The target was a DUF4365 domain-containing protein from Hyphomicrobiales.

Target sequence: MLTNSCNWDGLDKLRVGRFGEYFAKMAFTRAGYDVYSPEVDDRAIDFVIRTCGAEMRYLEIQVKTVRLARSSYVFMRKKHFPISPDRYLALVTLKQGEEPELYLIPLTVWADPAAPFVSRDYEGKKSDPEYGLTASAKNLNQLGTYRFTERFELAD

Starting minibinder: SKINEVIFAYENLIAMYQELVEDFKEDKELIKKLRKKIKKAKKKGDEEGEKVLQYQIHQVYKEMKEYFQQFKDMAEYFEEMIEELEKS

In silico complex, binder last:
């Protein structure tokens, strides 16, 4: 493995986000899923996937990409990406010098969130409500169930 | 336990702060690039290009304000949680 080929800390944030979206699409395609891009700019949905296997499903995907040189707070606005059994966060993690990893996390985990997931309504404050997750090496060790591999099984 | 909830909220706040600092650094560089493009558009008399670029800068500043407000609101939640812990 060449460590130079995985210099994530050297990319600007636009390229990091663009790479994460491409990586997720390629990972889903390699797993035998179909990827559908919307023609209309949707503020939350980056693309739709159709799963393979015993039961076909259409899943709405929002991609978030983080560099693990530090902890990153990942969030989605509730009004743009509300909980649904067909909505998933595709979390792409980039550790310096290592290949990317992908987690496919159902939004339903935020219906009754426990650490590392958080839901904030900001009652009495100015910010829009959000579903959040602190992406750190410690927290990712707890998210193994959601790690996307070729043998991934959808969690409800 | 309330102590564990406070620690968790503190971790979220730190992660948000670190992200905010990095985003602001990148936004500063983006604004510099956009301002250079605005100067070129003005010299060429490209009024429509200048308007598009000025709008893009406005959107960058708007997003910076929204993220800073979010950090402030998270910090207020943390302070409120500390106050509740002190009462228990």
């Amino acid at each position: 493995m060449l460590t130079n080929s995985c210099n994530w800390d050297g990319l600007d944030k636009l390229r990091v986000g663009r790479f994460g979206e491409y990586f997720a699409k390629m990972a889903f395609t390699r797993a035998g899923y179909d990827v559908y891009s919307p023609e209309v700019d949707d503020r939350a949905i980056d693309f739709v996937i159709r799963t393979c296997g015993a039961e076909m499903r259409y899943l709405e995907i929002q991609v978030k990409t983080v560099r693990l040189a530090r902890s990153s707070y990942v969030f989605m606005r509730k009004k743009h990406f509300p909980i649904s059994p067909d909505r998933y966060l595709a979390l792409v993690t980039l550790k310096q010098g290592e290949e990317p990893e992908l987690y496919l996390i159902p939004l339903t985990v935020w219906a009754d969130p426990a650490a590392p997931f958080v839901s904030r309504d900001y009652e009495g404050k100015k910010s829009d409500p959000e579903y959040g997750l602190t992406a750190s090496a410690k927290n990712l060790n707890q998210l193994g169930t959601y790690r996307f591999t070729e043998r991934f099984e959808l969690a409800d | 336990s309330k102590i564990n909830e406070v620690i968790f909220a503190y971790e979220n706040l730190i992660a948000m702060y670190q992200e905010l600092v990095e985003d602001f650094k990148e936004d500063k560089e983006l604004i510099k690039k956009l301002r250079k493009k605005i100067k070129k558009a003005k010299k060429k008399g490209d009024e429509e290009g200048e308007k598009v670029l000025q709008y893009q800068i406005h959107q960058v500043y708007k997003e910076m304000k929204e993220y800073f407000q979010q950090f402030k609101d998270m910090a207020e939640y943390f302070e409120e949680m500390i106050e509740e812990l002190e009462k228990s």

All structures and outcomes described here were computed, not measured experimentally.

The first variant changed the binder's Phe8 to Ile and Asp27 to Asn, both in helix 1. Phe8 had rested on the target's Ala115, Pro116 and Val118, and Asp27 had formed a salt bridge with target Lys13. As a result of these mutations, predicted affinity rose. Ile8 touched only Ala115 and Asn27 had no steady partner, but binder Asn12 gained a hydrogen bond to target Arg120. The smaller side chain may have let the helix settle better, though neither mutation was tested alone. This variant became the reference.

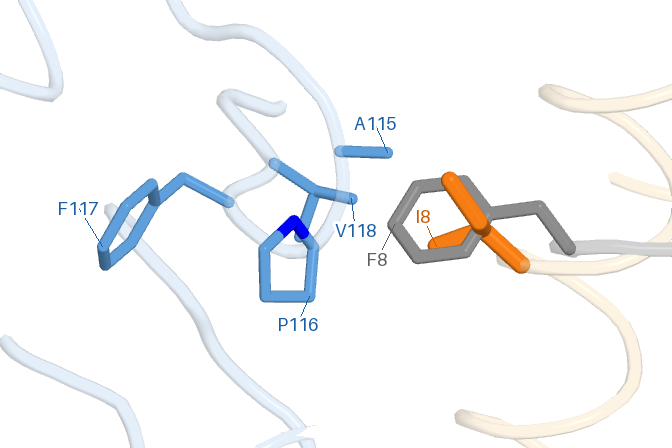
Phe8 to Ile near target Ala115, Pro116 and Val118, with the old side chain gray, the new one orange and target residues blue. Here and below, any dashes link polar atoms that lie close in one sampled model; the text counts only contacts that most of the models share.

Next came Glu11 to Met and, in helix 2, Asp73 to Glu. Glu11 had paired with target Lys138, while Asp73 had nestled against target Tyr122 and Lys125, hydrogen-bonding to Ser127 and the backbone of Lys126 and Ser127. Swapping these in left a far weaker predicted binder. Met11 made no lasting contact, and Glu73 traded the loop hydrogen bonds for a salt bridge with target Arg77. Its extra methylene probably carried the carboxylate too far, and losing the Lys138 pairing may have added to the cost.

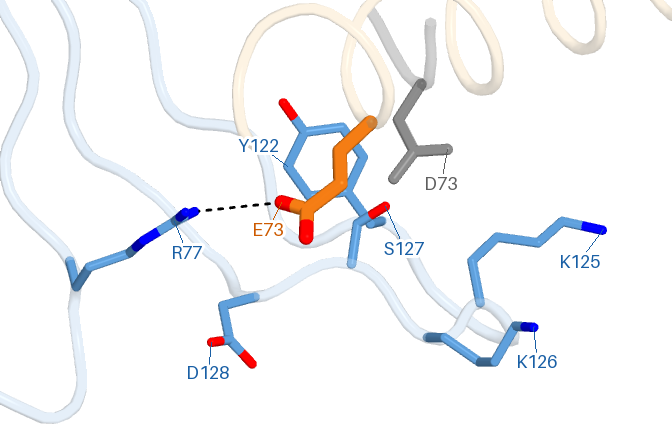
Asp73 to Glu, with target Arg77 and the loop around Ser127.

Ala9 to Gln was combined with Ala15 to Leu. Ala9 had only grazed target Arg120, whereas Ala15 had sat against the target's Ser71, Ser72 and Tyr73. Here the computed verdict was strongly unfavorable. Neither new residue held a contact, and neighboring helix 1 interactions disappeared too. Most likely leucine was too bulky for a spot where the helix lay so close to the target.

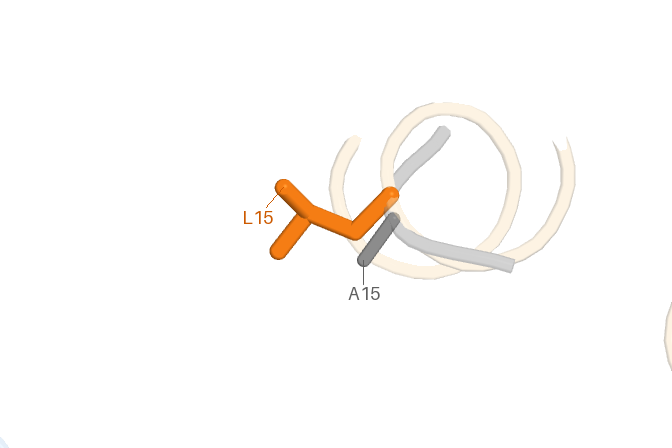
Ala15 to Leu, with the earlier binder superimposed on the new pose.

Another variant carried Gln18 to Asn and Glu19 to Thr. Gln18 had leaned on target Arg70, and Glu19 had hydrogen-bonded to target Ser72 and the Tyr73 backbone. Engineered into the reference, the pair tightened predicted binding. Asn18 stayed on Arg70 and added hydrogen bonds to the side chain and backbone of target Ser71, while Thr19 kept the Tyr73 backbone bond. Binder Asn12 and Ala15 also gained packing against target Val118 and Thr134, respectively, suggesting a snugger helix. Both mutations were carried forward in the new reference.

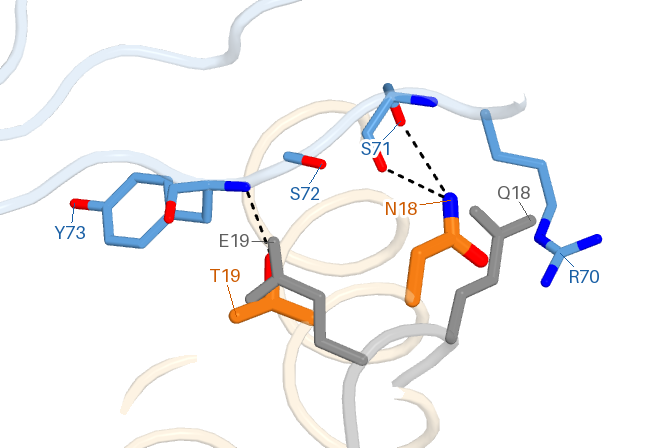
Gln18 to Asn and Glu19 to Thr beside target Arg70, Ser71, Ser72 and Tyr73.

Asp73 to Val was then paired with Met74 to His. Asp73 had bonded to the target's Ser127 loop, and Met74 had packed against target Tyr73 and Tyr122. With these mutations, much of the predicted affinity was lost. His74 touched Arg120 and hydrogen-bonded to Tyr122. Val73 still lay against the loop, but its hydrocarbon side chain could not accept hydrogen bonds, a plausible source of the loss.

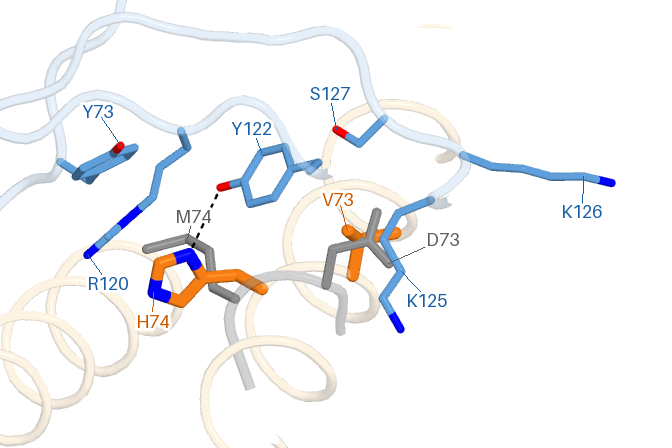
Asp73 to Val and Met74 to His, with target Tyr73, Arg120, Tyr122 and Lys125 through Ser127.

The following variant made Leu13 to Ala and Tyr77 to Gln. Leu13 had no regular target contact, and Tyr77 had lain against target Arg120. The swap left an about equally good binder in the model, and the reference stayed. Ala13 remained uninvolved, and Gln77 moved onto target Tyr122 and Lys125, so an aromatic ring seemed unnecessary there.

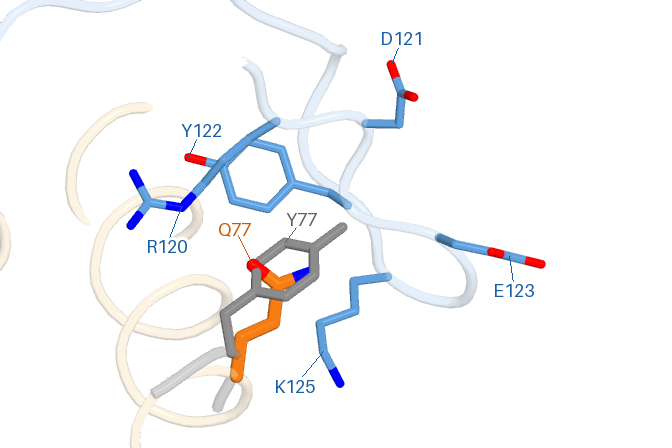
Tyr77 to Gln near target Arg120, Tyr122 and Lys125.

Glu29 to Asp came with Met74 to His. Glu29 had not engaged the target, while Met74 had contacted its Tyr73 and Tyr122. The predicted verdict was unfavorable. Asp29 found no partner, and His74 left Tyr73, touching Arg120 and hydrogen-bonding to target Tyr122 and Glu130. These polar contacts may not have repaid the lost packing, or aspartate, a poorer helix former, may have been responsible.

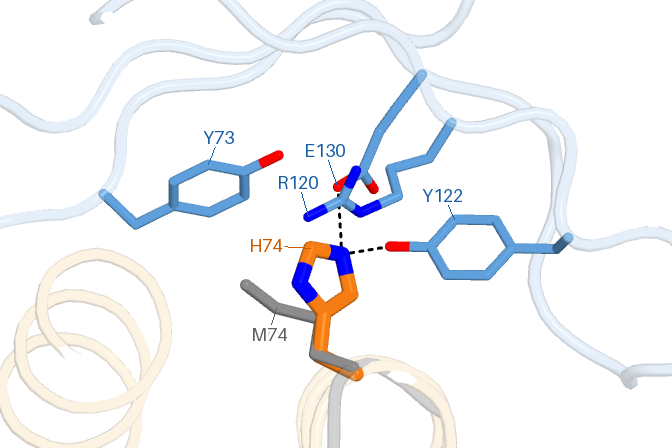
Met74 to His among target Tyr73, Arg120, Tyr122 and Glu130.

Met74 to His appeared again, now with Met16 to His. Both methionines had packed on target Tyr73. Built into the reference, these mutations roughly preserved predicted binding. His16 stayed on Tyr73, and His74 contacted Tyr122 and hydrogen-bonded to Arg120. Histidine at 74 was thus tolerable in this setting and could not simply be blamed for the earlier losses.

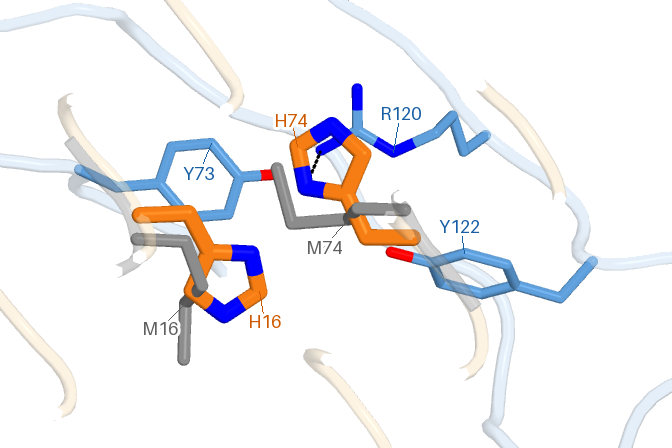
Met16 to His and Met74 to His, with target Tyr73, Arg120 and Tyr122.

Asp23 to Asn was tried with Tyr67 to Phe. Asp23 had formed a salt bridge with target Lys13, and Tyr67 had packed against target Phe75. Predicted affinity was neither gained nor lost. Phe67 kept the packing, implying that the hydroxyl mattered little. Asn23 let go of Lys13, which had other acidic partners on the binder.

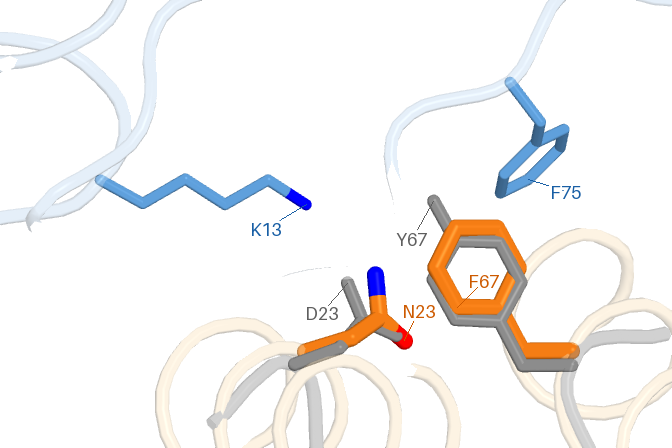
Asp23 to Asn and Tyr67 to Phe, with target Lys13 and Phe75.

Then came Asp73 to Thr and Glu76 to Lys. Asp73 had hydrogen-bonded to the target's Ser127 loop, and Glu76 had paired with Lys125 in that loop. Swapping these in gave a much weaker binder by prediction. Thr73 touched Tyr122 and Ser127 without the hydrogen bonds, and Lys76 had no stable partner. Removing acids and adding a positive charge beside a lysine-bearing loop probably both hurt.

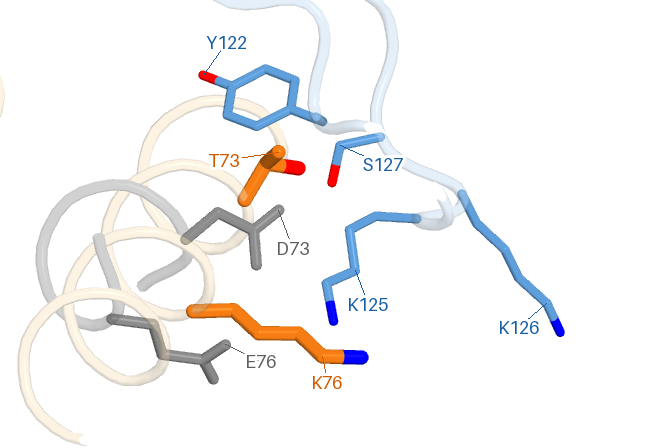
Asp73 to Thr and Glu76 to Lys at target Tyr122, Lys125, Lys126 and Ser127.

Glu11 to Asp and Asp23 to Glu altered acids that had bridged to target Lys138 and Lys13, respectively. The computed verdict was neutral. Glu23 kept its bridge, while the shorter Asp11 lost Lys138 and settled on target Thr134. The Lys138 pairing therefore looked dispensable.

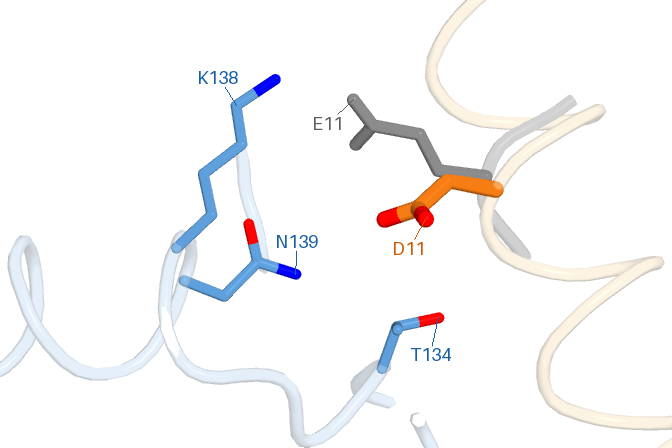
Glu11 to Asp near target Thr134 and Lys138.

Asn18 to Gln, a reversion, accompanied Glu26 to Gly. Asn18 had contacted target Arg70 and Ser71, and Glu26 had touched target Lys13 and paired with Arg67. In the reference, these mutations left modelled binding about unchanged. Gly26 merely brushed Lys13, while Gln18 reproduced the Ser71 hydrogen bonds. Either amide apparently served, hinting that Thr19 had mattered more in the earlier gain.

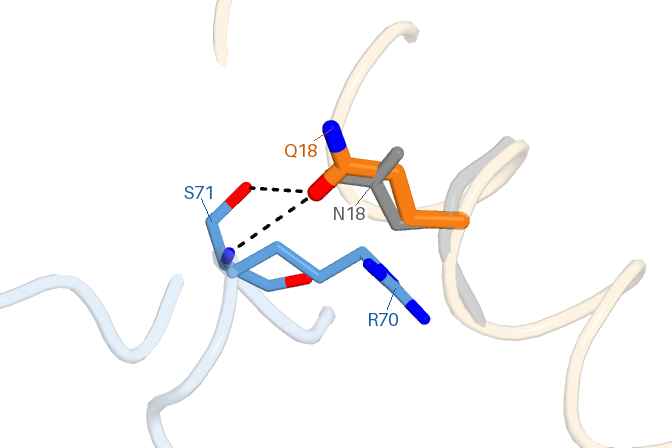
Asn18 to Gln beside target Arg70 and Ser71.

Asp23 to Glu returned with Tyr77 to Phe. The old residues had engaged target Lys13 and Arg120, respectively. As a result, predicted affinity neither rose nor fell appreciably. Glu23 held Lys13, although binder Asn27 and Glu63 released it. Phe77 shifted to target Tyr122 and Lys125 as glutamine had, again suggesting a permissive position.

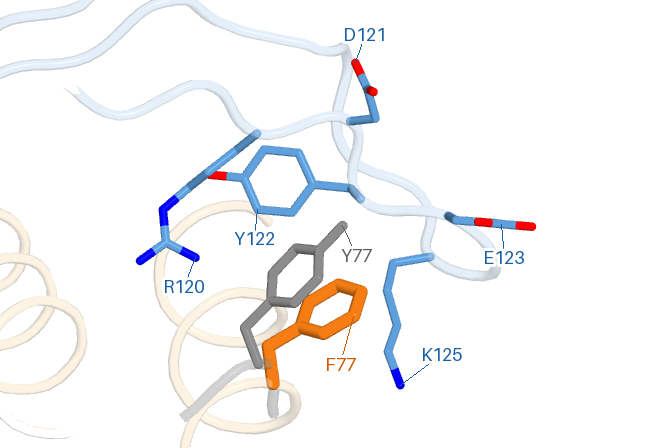
Tyr77 to Phe near target Arg120, Tyr122 and Lys125.

Glu63 to Arg and Glu80 to Ile replaced helix 2 acids that had paired with target Lys13 and Lys125, respectively. The swap left a comparable predicted binder. Neither new residue held on to the target. Presumably these exposed salt bridges were redundant, since each lysine had other acidic neighbors on the binder.

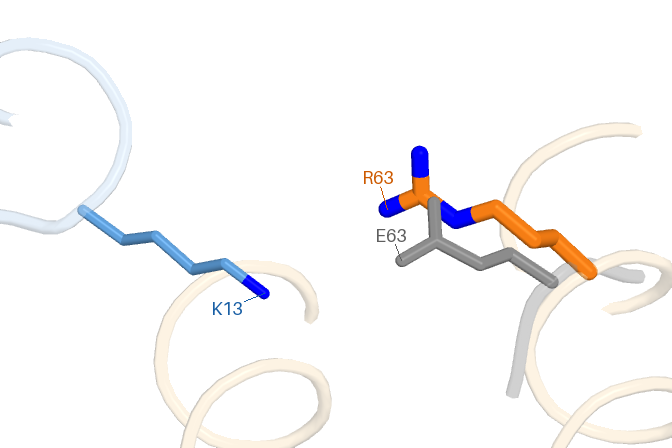
Glu63 to Arg, with target Lys13.

Glu22 to Asp was combined with Gln70 to Ser. Glu22 had lacked a steady partner, whereas Gln70 had packed on target Phe75 and hydrogen-bonded to target Arg77, Glu130 and, through backbone, Ser127. The predicted verdict was unfavorable. Asp22 gained a salt bridge with target Arg70, but Ser70 retained only the Arg77 bond. Serine was probably too short to span this site.

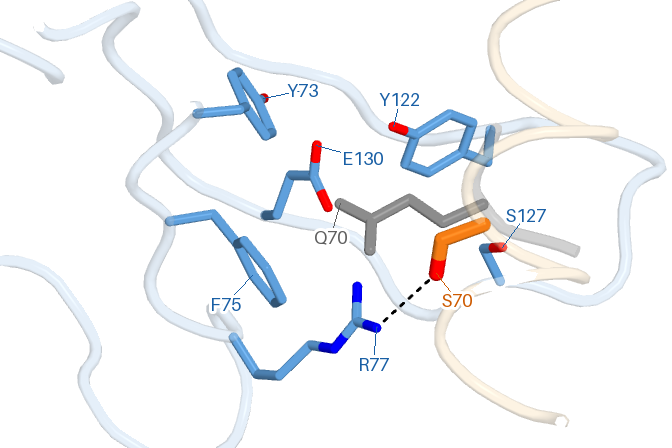
Gln70 to Ser among target Phe75, Arg77, Ser127 and Glu130.

The best design remained the reference carrying Phe8 to Ile, Gln18 to Asn, Glu19 to Thr and Asp27 to Asn. It was predicted to bind far better than the starting design, with a confidently modelled interface.

Final sequence: SKINEVIIAYENLIAMYNTLVEDFKENKELIKKLRKKIKKAKKKGDEEGEKVLQYQIHQVYKEMKEYFQQFKDMAEYFEEMIEELEKS

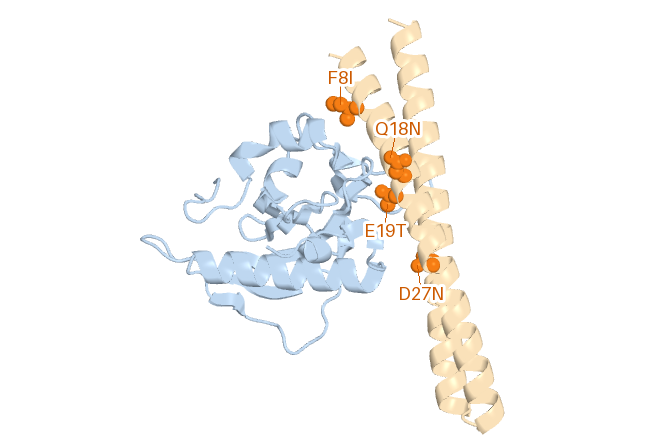
The final complex, target pale blue and binder pale orange, with side chains that differ from the start as orange spheres.

Although mutations always came in pairs, the predictions favored a close fit of short side chains along the target's Ser71 to Tyr73 stretch: alanine at binder position 15, an amide at 18 and threonine at 19, with isoleucine at 8 nearby. On helix 2 they favored aspartate at 73 for hydrogen-bonding to the Ser127 loop, glutamine at 70 for reaching Phe75, Arg77 and Glu130, and an aromatic ring at 67 against Phe75. Methionine suited 16 and 74, with histidine giving mixed results at 74. Position 77 and the outlying salt bridges were forgiving. The changes to avoid, by these predictions, were added bulk at 15, a shorter residue at 70, replacement of Asp73 even by glutamate, and possibly a positive charge at 76 facing target Lys125.